Client: The site is a mostly helical surface where greasy side chains lie among acids and glutamines. How does a nanobody cover the former while still giving the latter polar partners?

Consultant: That depends on its loops. What are the sequences?

Client: The target is a TerB family tellurite resistance protein from Haliscomenobacter sp.: MDTTQLYDALGELIYAVAKVDGLVQDTEISKLKEVLENHPWSNEIKWSFDYENRKENTPDEAFAKALQTCKDFGPSAEYAFVIEVLQAVSEASDGTSVQESGLIDRFQQELTGYFQRQ

The starting nanobody is: QVQLVESGGGLVQAGGSLRLSCAASGRTLRLFIVGWFRQAPGKERESVAAIIFSTGETHYADSVKGRFTISRDNSKNTVYLQMNSLKPEDTAVYYCAADYPVGGINFGNYRYWGQGTQVTVSS

Computed backbone of the complex, before any changes:
């Protein structure tokens, strides 16, 4: 599993959370660009997000694919970073919805439990 | 960005009890693992206990099992350490720390730290 696949999965995950309420909002896109500004992989993450958004994949499909890629990749410090990105983006639209916080919680619980059992 | 403030430290006789509190502000602890660490003079800082805030799952160092209990109060955004049957070797500065549990088994340096509270156990 190479590093590009990880960052593509992180872009997918951000898309799933932003999309879960139906529409990806301009405020969420602007916040994403802001929080990624200095990340070495920002272009790959944004490219992956934009790809998923153009294809209009369902949030559930995008989430499931991203989660599985992270499980296959293994432990990484990037997951803590992406949790902070998800919180910032979801808060940009009118505060975090129950659906958004639910996906964030599920991502963390699934990976934490998975890596503890390995 | 979360700020952690410990309280409840002090001087206690061996065999006694103390309850430490770690109050968080700025962000809910919902997504965090919260740990208590301690550092005695001339020693390395060591993990004492930790709780995954969302699930309530707990972890303890062998040296404190059966004597210390970590717990949480969701409504107060606070984590507690109940310390019973205290011994002089429990004397240390106790730190509260928070991190995200995601990313694997690494229980190393936590992202956010409190200032610490002194616990002194006299014989």
């Amino acid at each position: 599993m190479d590093t590009t696949q990880l960052y593509d999965a992180l872009g997918e995950l951000i898309y799933a959370v932003a999309k879960v309420d139906g529409l990806v909002q301009d405020t969420e896109i602007s916040k994403l660009k802001e929080v990624l500004e200095n990340h070495p992989w920002s272009n790959e993450i944004k490219w992956s997000f934009d790809y998923e958004n153009r294809k209009e994949n369902t949030p559930d499909e995008a989430f499931a694919k991203a989660l599985q890629t992270c499980k296959d990749f293994g432990p990484s410090a990037e997951y803590a970073f992406v949790i902070e990105v998800l919180q910032a983006v979801s808060e940009a639209s009118d505060g975090t919805s129950v659906q958004e916080s639910g996906l964030i919680d599920r991502f963390q619980q699934e990976l934490t439990g998975y890596f503890q059992r390995q | 960005q979360v700020q952690l403030v410990e309280s409840g430290g002090g001087l206690v006789q061996a065999g006694g009890s103390l309850r430490l509190s770690c109050a968080a502000s700025g962000r809910t602890l919902r997504l965090f693992i919260v740990g208590w660490f301690r550092q005695a003079p001339g020693k390395e800082r060591e993990s004492v206990a930790a709780i995954i805030f969302s699930t309530g799952e707990t972890h303890y160092a062998d040296s404190v099992k059966g004597r210390f209990t970590i717990s949480r109060d969701n409504s107060k955004n606070t984590v507690y350490l109940q310390m019973n049957s205290l011994k002089p070797e429990d004397t240390a500065v106790y730190y509260c720390a928070a991190d995200y549990p995601v990313g694997g088994i690494n229980f190393g340096n936590y992202r956010y730290w409190g200032q610490g509270t002194q616990v002194t156990v006299s014989s």

Consultant: Every structure and binding outcome here is computed, not measured. Numbering runs sequentially along each chain, without an antibody scheme. Mutations are the binder's, and their contact partners are the target's. Each variant is built on, and compared with, the best design so far, the incumbent.

Client: Take L31Y, V102I and N106L. In CDR1, Leu31 meets target Gln87, Ile104 and Gln108. In CDR3, Val102 meets Tyr79, Gln108, Leu111 and Thr112, while Asn106 has no steady partner. Is this variant predicted to bind worse?

Consultant: Yes, far worse, by prediction. No reliable pose emerges, so contacts cannot explain why.

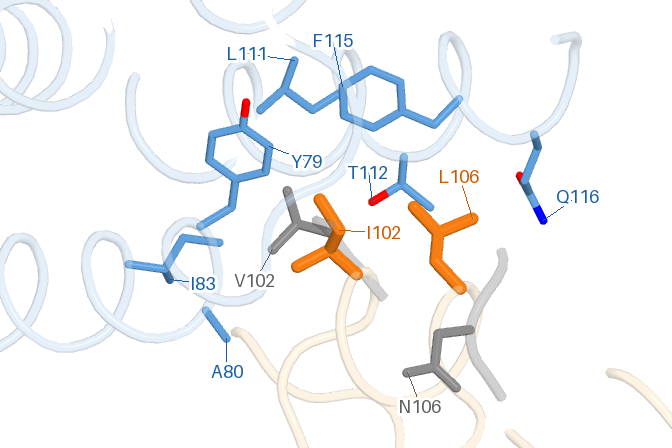
V102I and N106L near target Tyr79, Leu111 and Phe115, with old side chains gray, new ones orange and target residues blue. Only one of the repeated predictions is pictured each time, with dashes for its possible hydrogen bonds; the text follows the consensus of the predictions, so the two can differ.

Client: Your verdict on F32I, H59R and G103Y? Phe32 has no steady partner, CDR2's His59 grazes target Gln116, and Gly103 grazes Pro75, Ser76, Tyr79 and Phe115.

Consultant: A large predicted hindrance, with no dependable placement. Tyrosine may crowd the space glycine occupies.

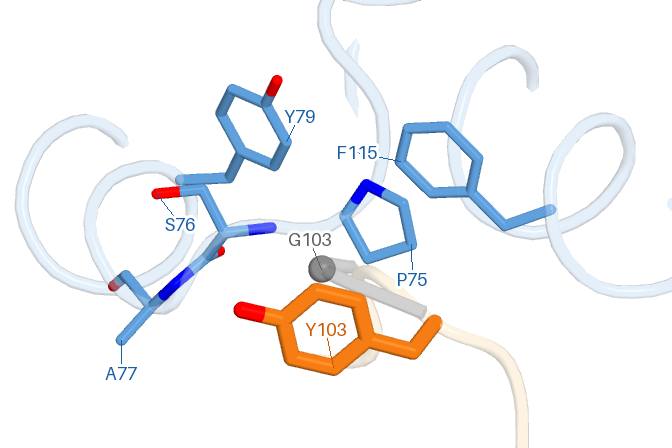
G103Y overlaid on the incumbent's pose, near target Pro75, Tyr79 and Phe115.

Client: Do R30Y, E57D and G103H reduce predicted affinity? Arg30 forms a salt bridge with target Asp105, Glu57 skims Gln116, and Gly103 sits as before.

Consultant: Yes, predicted affinity falls sharply, and the pose is uncertain. Losing the charge pair or enlarging position 103 could be responsible.

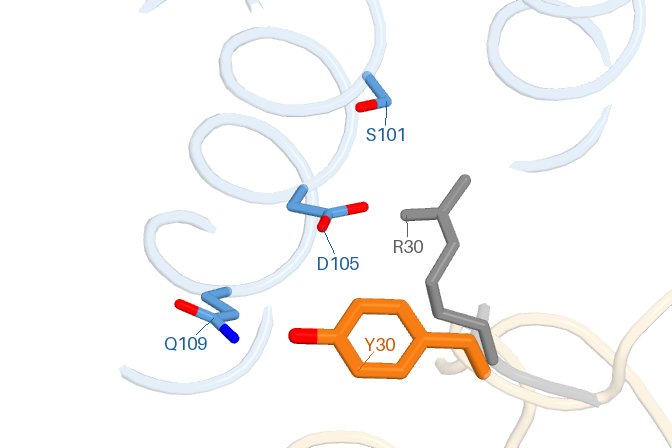
R30Y overlaid on the incumbent's pose, near target Ser101, Asp105 and Gln109.

Client: Now Y100H, V102Y and G104Y. Tyr100 covers target Ala80, Ile83 and Glu84, hydrogen-bonding to Glu84 and Gln87. Val102 lies by Leu111, and Gly104 brushes Phe115. Bad news?

Consultant: Yes, modelled binding suffers. His100 loses the Gln87 bond, Tyr102 moves to target Ser76, Ala77 and Ala80, and Tyr104 reaches Pro75 and Gln116. New salt bridges to Glu84 apparently cannot compensate for vacating the Leu111 patch.

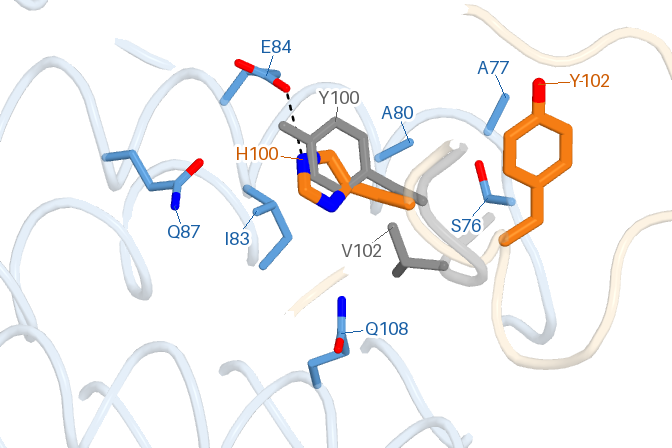
V102Y and Y100H near target Ser76, Ala80 and Glu84, with the old binder overlaid on the new pose.

Client: Evaluate D99E, P101T and G103S. Asp99 has no steady partner, Pro101 rests against target Gln108 and Thr112, and Gly103 makes only glancing contacts.

Consultant: Predicted affinity increases greatly, making this the incumbent. Glu99 and Ser103 graze target Ala80. The backbones of Thr101 and Val102 gain hydrogen bonds to Gln108, while binder Ile105 and Asn106 settle against Thr112 and Phe115. Replacing proline frees a backbone NH and may let the loop reseat, though no mutation is isolated.

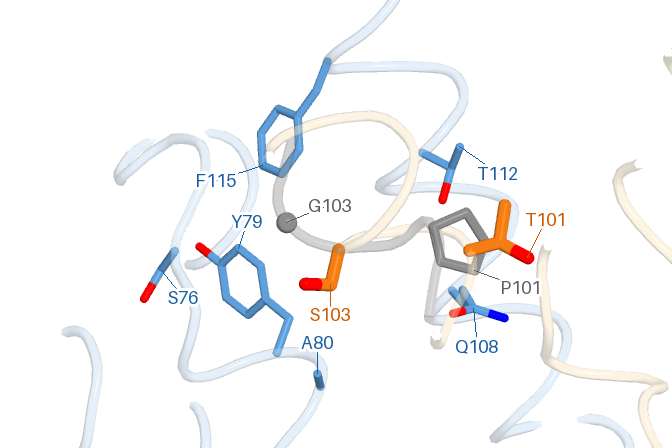
P101T and G103S near target Ala80, Gln108 and Thr112.

Client: Is a variant with Y100P, V102I and I105L expected to bind worse? Tyr100 still bonds to target Glu84 and Gln87, Val102 touches Tyr79, Leu111 and Phe115, and Ile105 meets Thr112 and Gln116.

Consultant: Yes, far worse in the prediction, without a trustworthy pose. Proline forfeits tyrosine's side-chain hydrogen bonds, which may contribute.

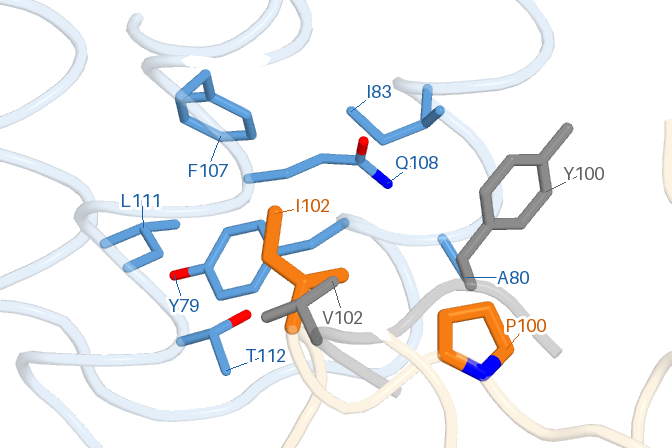
V102I and Y100P near target Ala80, Ile83 and Leu111.

Client: And L31Y with Y100P and V102I: help or hindrance? Leu31 touches target Gln87, Ile104, Asp105 and Gln108; the other two sit as just described.

Consultant: A large hindrance, as modelled. The placement is again too uncertain to identify a cause.

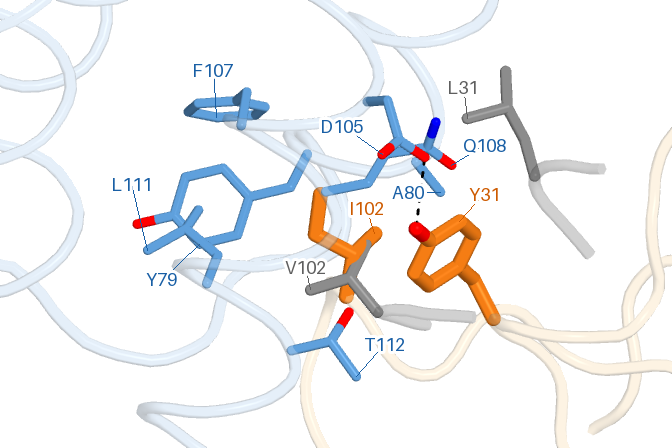
V102I and L31Y near target Asp105, Gln108 and Leu111.

Client: Do L31Y, V102I and N106L reduce this incumbent's computed affinity? Leu31 and Val102 keep those contacts, and Asn106 touches target Pro75 and Phe115.

Consultant: No, predicted affinity increases, and all three carry forward. Tyr31 extends to target Ile83, Ile102 contacts Tyr79, Leu111 and Thr112, and Leu106 lies against Phe115. Greater hydrophobic coverage plausibly outweighs two lost hydrogen bonds to Glu84. These same mutations fare badly on the starting design, so they appear to depend on the changes at 99, 101 and 103.

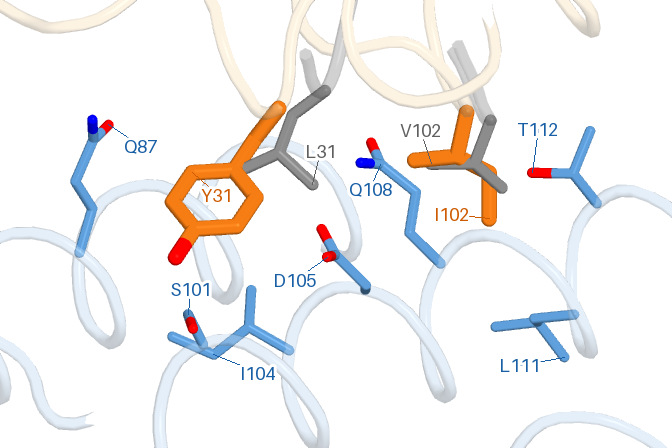
V102I and L31Y near target Gln87, Ile104 and Leu111.

Client: Are Y31S, I102V and R111A bad news? Tyr31 covers target Ile83, Gln87 and Ile104, Ile102 sits by Leu111, and Arg111 pairs with Glu84.

Consultant: Yes, predicted binding suffers badly. Ser31 hydrogen-bonds to Gln87 but leaves both isoleucines, and Ala111 loses the salt bridge. Val102 keeps the same partners, so I suspect the other two.

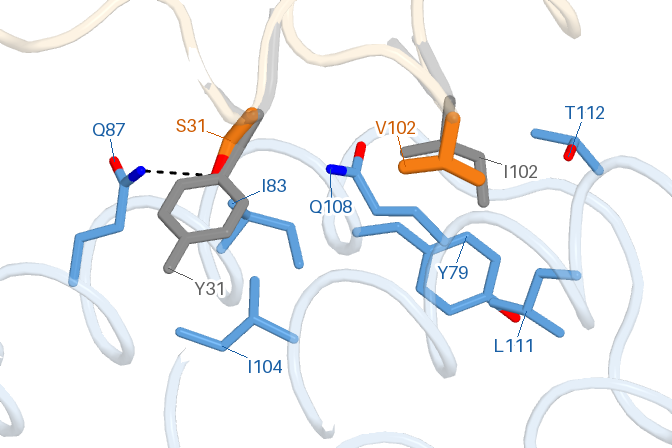
I102V and Y31S near target Ile83, Ile104 and Leu111.

Client: Evaluate T101P, I102V and S103G. The backbones of Thr101 and Ile102 bond to target Gln108, and Ser103 grazes Ala80.

Consultant: Computed affinity decreases sharply. Both bonds vanish, although Pro101 gains one to target Thr112. Val102 shifts toward Ile83, Gly103 skims Phe115, and binder Ile105 and Leu106 lose their grip. The loop seems to slip.

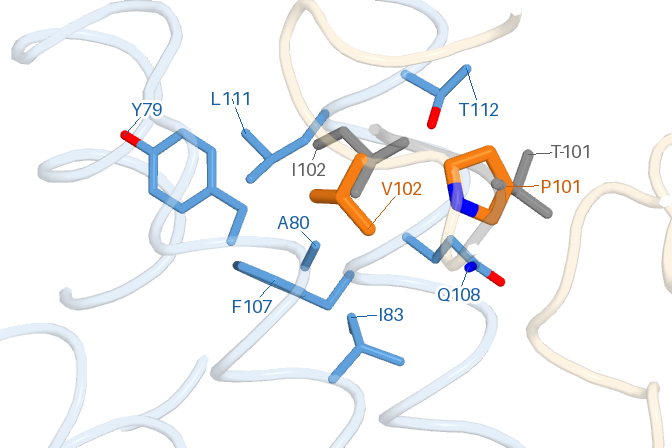
I102V and T101P near target Ile83, Gln108 and Thr112.

Client: Is the variant with Y31N, T101P and L106N predicted to bind worse? Tyr31 covers target Ile83 and Ile104, Thr101 holds Gln108, and Leu106 meets Phe115.

Consultant: Yes, much worse, by prediction. Asn31 bonds to target Asp105 but abandons the isoleucines, Pro101 only brushes Thr112, and Asn106 has no steady partner. Backbone bonds to Gln108 disappear too, so both anchoring and hydrophobic cover probably suffer.

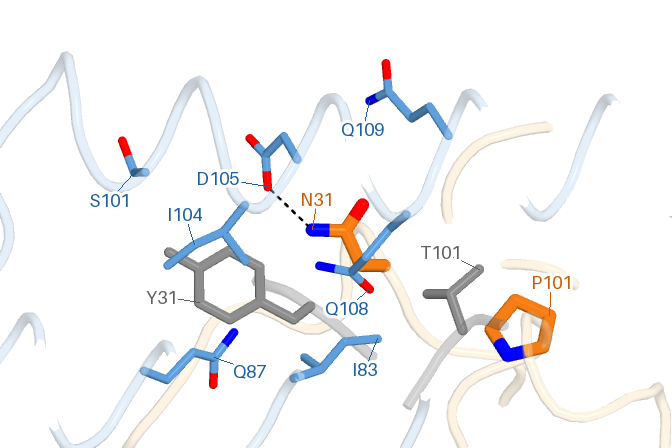
Y31N and T101P near target Ile104, Asp105 and Gln108.

Client: Your verdict on Y100F, I102L and Y112A? Tyr100 covers target Ala80, Ile83 and Glu84 and bonds to Gln87, Ile102 sits by Leu111, and Tyr112 grazes Glu84.

Consultant: Neither help nor hindrance in the model, so the incumbent stays. Phe100 keeps the packing without the bond, Leu102 keeps isoleucine's partners, and Ala112 loses contact. The hydroxyl at 100 looks dispensable here.

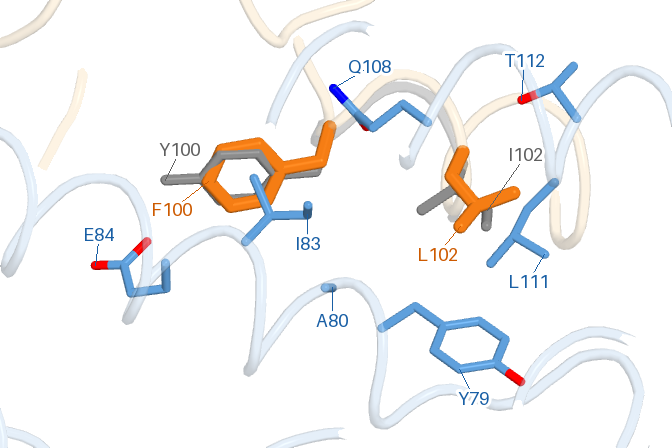
I102L and Y100F near target Ile83, Glu84 and Leu111.

Client: Do Y31L, T101L and I102V reduce modelled affinity? Tyr31 reaches target Ile83, Thr101 holds Gln108, and Ile102 spans Tyr79 to Thr112.

Consultant: Yes, predicted affinity drops steeply. All three retain backbone bonds to Gln108, but Leu31 leaves Ile83, and Val102 trades Thr112 for Ile83. Binder Thr28 also loses its bond to Gln87. Anchoring on Gln108 alone appears insufficient.

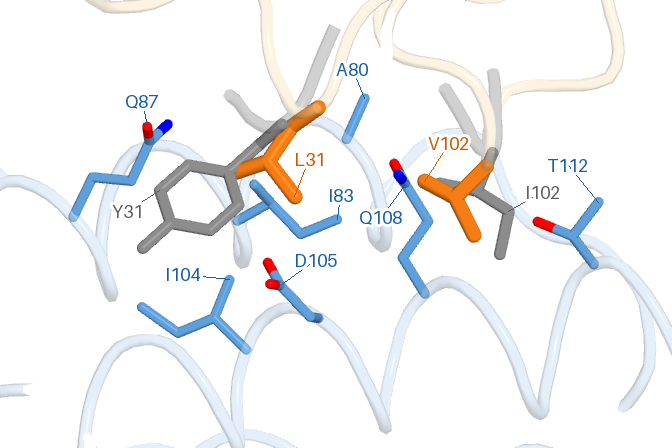
Y31L and I102V near target Ile83, Gln108 and Thr112.

Client: Are R27H, Y100M and I102S bad news? Arg27 leans on target Gln87, Tyr100 on Ala80 and Ile83, and Ile102 on Tyr79 and Leu111.

Consultant: Yes, predicted binding suffers greatly, with no credible pose. Small, polar serine may poorly suit that greasy patch.

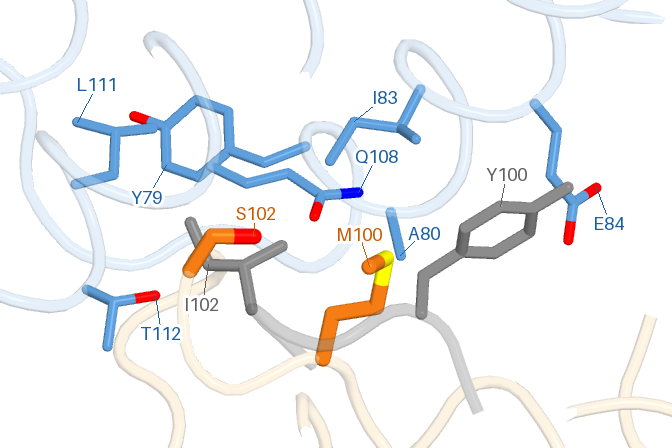
I102S and Y100M near target Tyr79, Ile83 and Leu111.

Client: Evaluate T28N, S103A and I105T. Thr28's backbone bonds to target Gln87, Ser103 grazes Ala80, and Ile105 touches Thr112 and Gln116.

Consultant: No discernible effect on predicted affinity, so none is kept. Each replacement retains those contacts. A backbone bond needs no particular side chain, and the polar partners of binder position 105 plausibly suit threonine too.

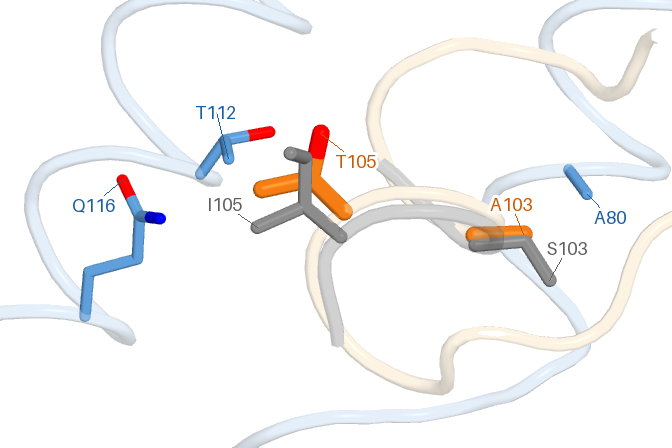
I105T and S103A near target Ala80, Thr112 and Gln116.

Client: Is a variant carrying Y31L, I102M and S103K expected to bind worse? Tyr31 covers target Ile83 and Ile104, Ile102 meets Leu111, and Ser103 skims Ala80.

Consultant: Yes, far worse as computed, and the placement is unreliable. Lysine may be too large at 103, but the other mutations confound that reading.

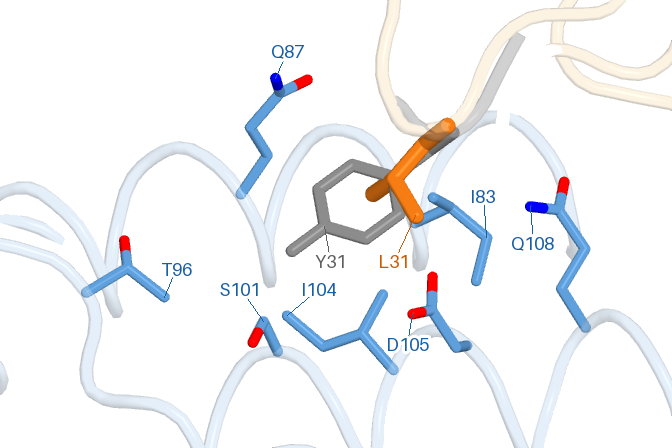
Y31L overlaid on the incumbent's pose, near target Ile83, Gln87 and Ile104.

Client: Help or hindrance: R27Y, R30Q and Y100Q? Arg27 touches target Gln87, Arg30 meets Ser101 and pairs with Asp105, and Tyr100 covers Ala80 and Ile83.

Consultant: A large predicted hindrance, with no convincing pose. Removing two positive charges from an acidic neighborhood is one plausible cause.

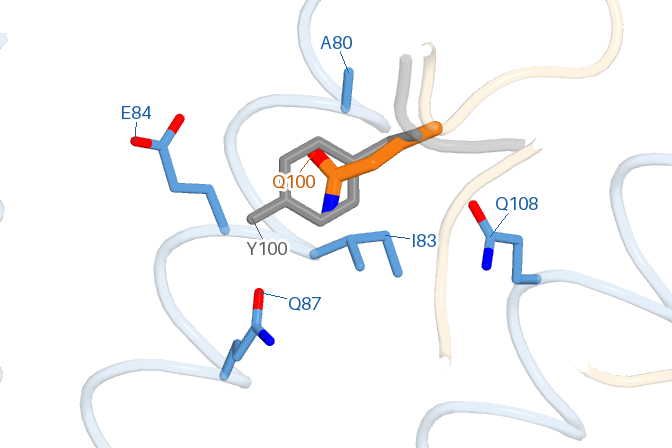
Y100Q overlaid on the incumbent's pose, near target Ala80, Ile83 and Glu84.

Client: Do F32Y, Y100P and S103G reduce computed affinity? Phe32 grazes target Gln87, Tyr100 bonds to it while covering Ala80, Ile83 and Glu84, and Ser103 skims Ala80.

Consultant: No, predicted affinity increases, and this becomes the incumbent. Pro100 keeps the packing, Gly103 still skims Ala80, and Tyr32 hydrogen-bonds to Glu84 and Gln87. Binder Phe107 gains target Ala77, and Tyr112 bonds to Glu84. Tyr32 may take over Tyr100's polar role, which could explain why proline fares poorly in the variants lacking it.

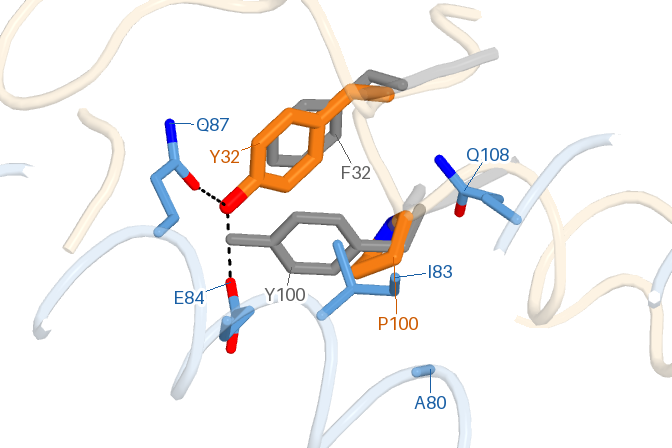
Y100P and F32Y near target Ile83, Glu84 and Gln87.

Client: Which design comes out best overall?

Consultant: That last one, confidently modelled and predicted to bind far better than the start. It carries L31Y, F32Y, D99E, Y100P, P101T, V102I and N106L: QVQLVESGGGLVQAGGSLRLSCAASGRTLRYYIVGWFRQAPGKERESVAAIIFSTGETHYADSVKGRFTISRDNSKNTVYLQMNSLKPEDTAVYYCAAEPTIGGILFGNYRYWGQGTQVTVSS

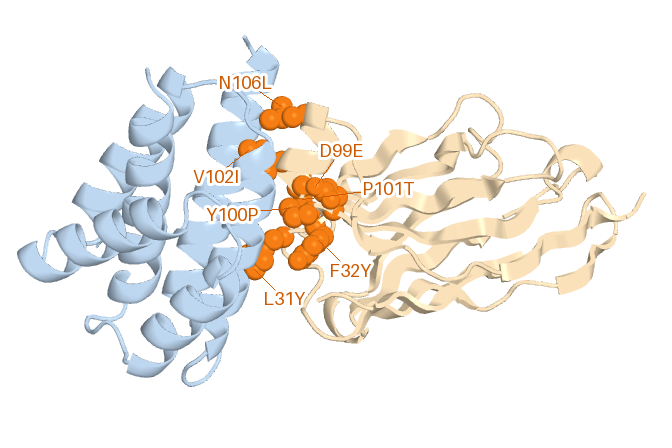
The final complex, with the target pale blue, the binder pale orange and side chains differing from the start as orange spheres.

Client: So what does this target want?

Consultant: The predictions favor hydrophobic cover with polar anchors. On the binder, that means tyrosine at 31 over target Ile83 and Ile104, isoleucine or leucine at 102 against Tyr79 and Leu111, and leucine at 106 on Phe115. Position 100 favors a ring over Ala80: tyrosine or phenylalanine, or proline when accompanied by Tyr32.

Target Gln108 takes backbone hydrogen bonds from binder positions 31, 101 and 102, with threonine favored at 101. Binder Arg30 pairs with target Asp105, Arg27 and Arg111 pair with Glu84, and Tyr32 bonds to Glu84 and Gln87.

The predictions disfavor proline at 101, small polar residues at 31 or 102, tyrosine at 102, bulk at 103 and losing those arginines. Since mutations come in groups, these preferences remain inferences that depend on the surrounding loops.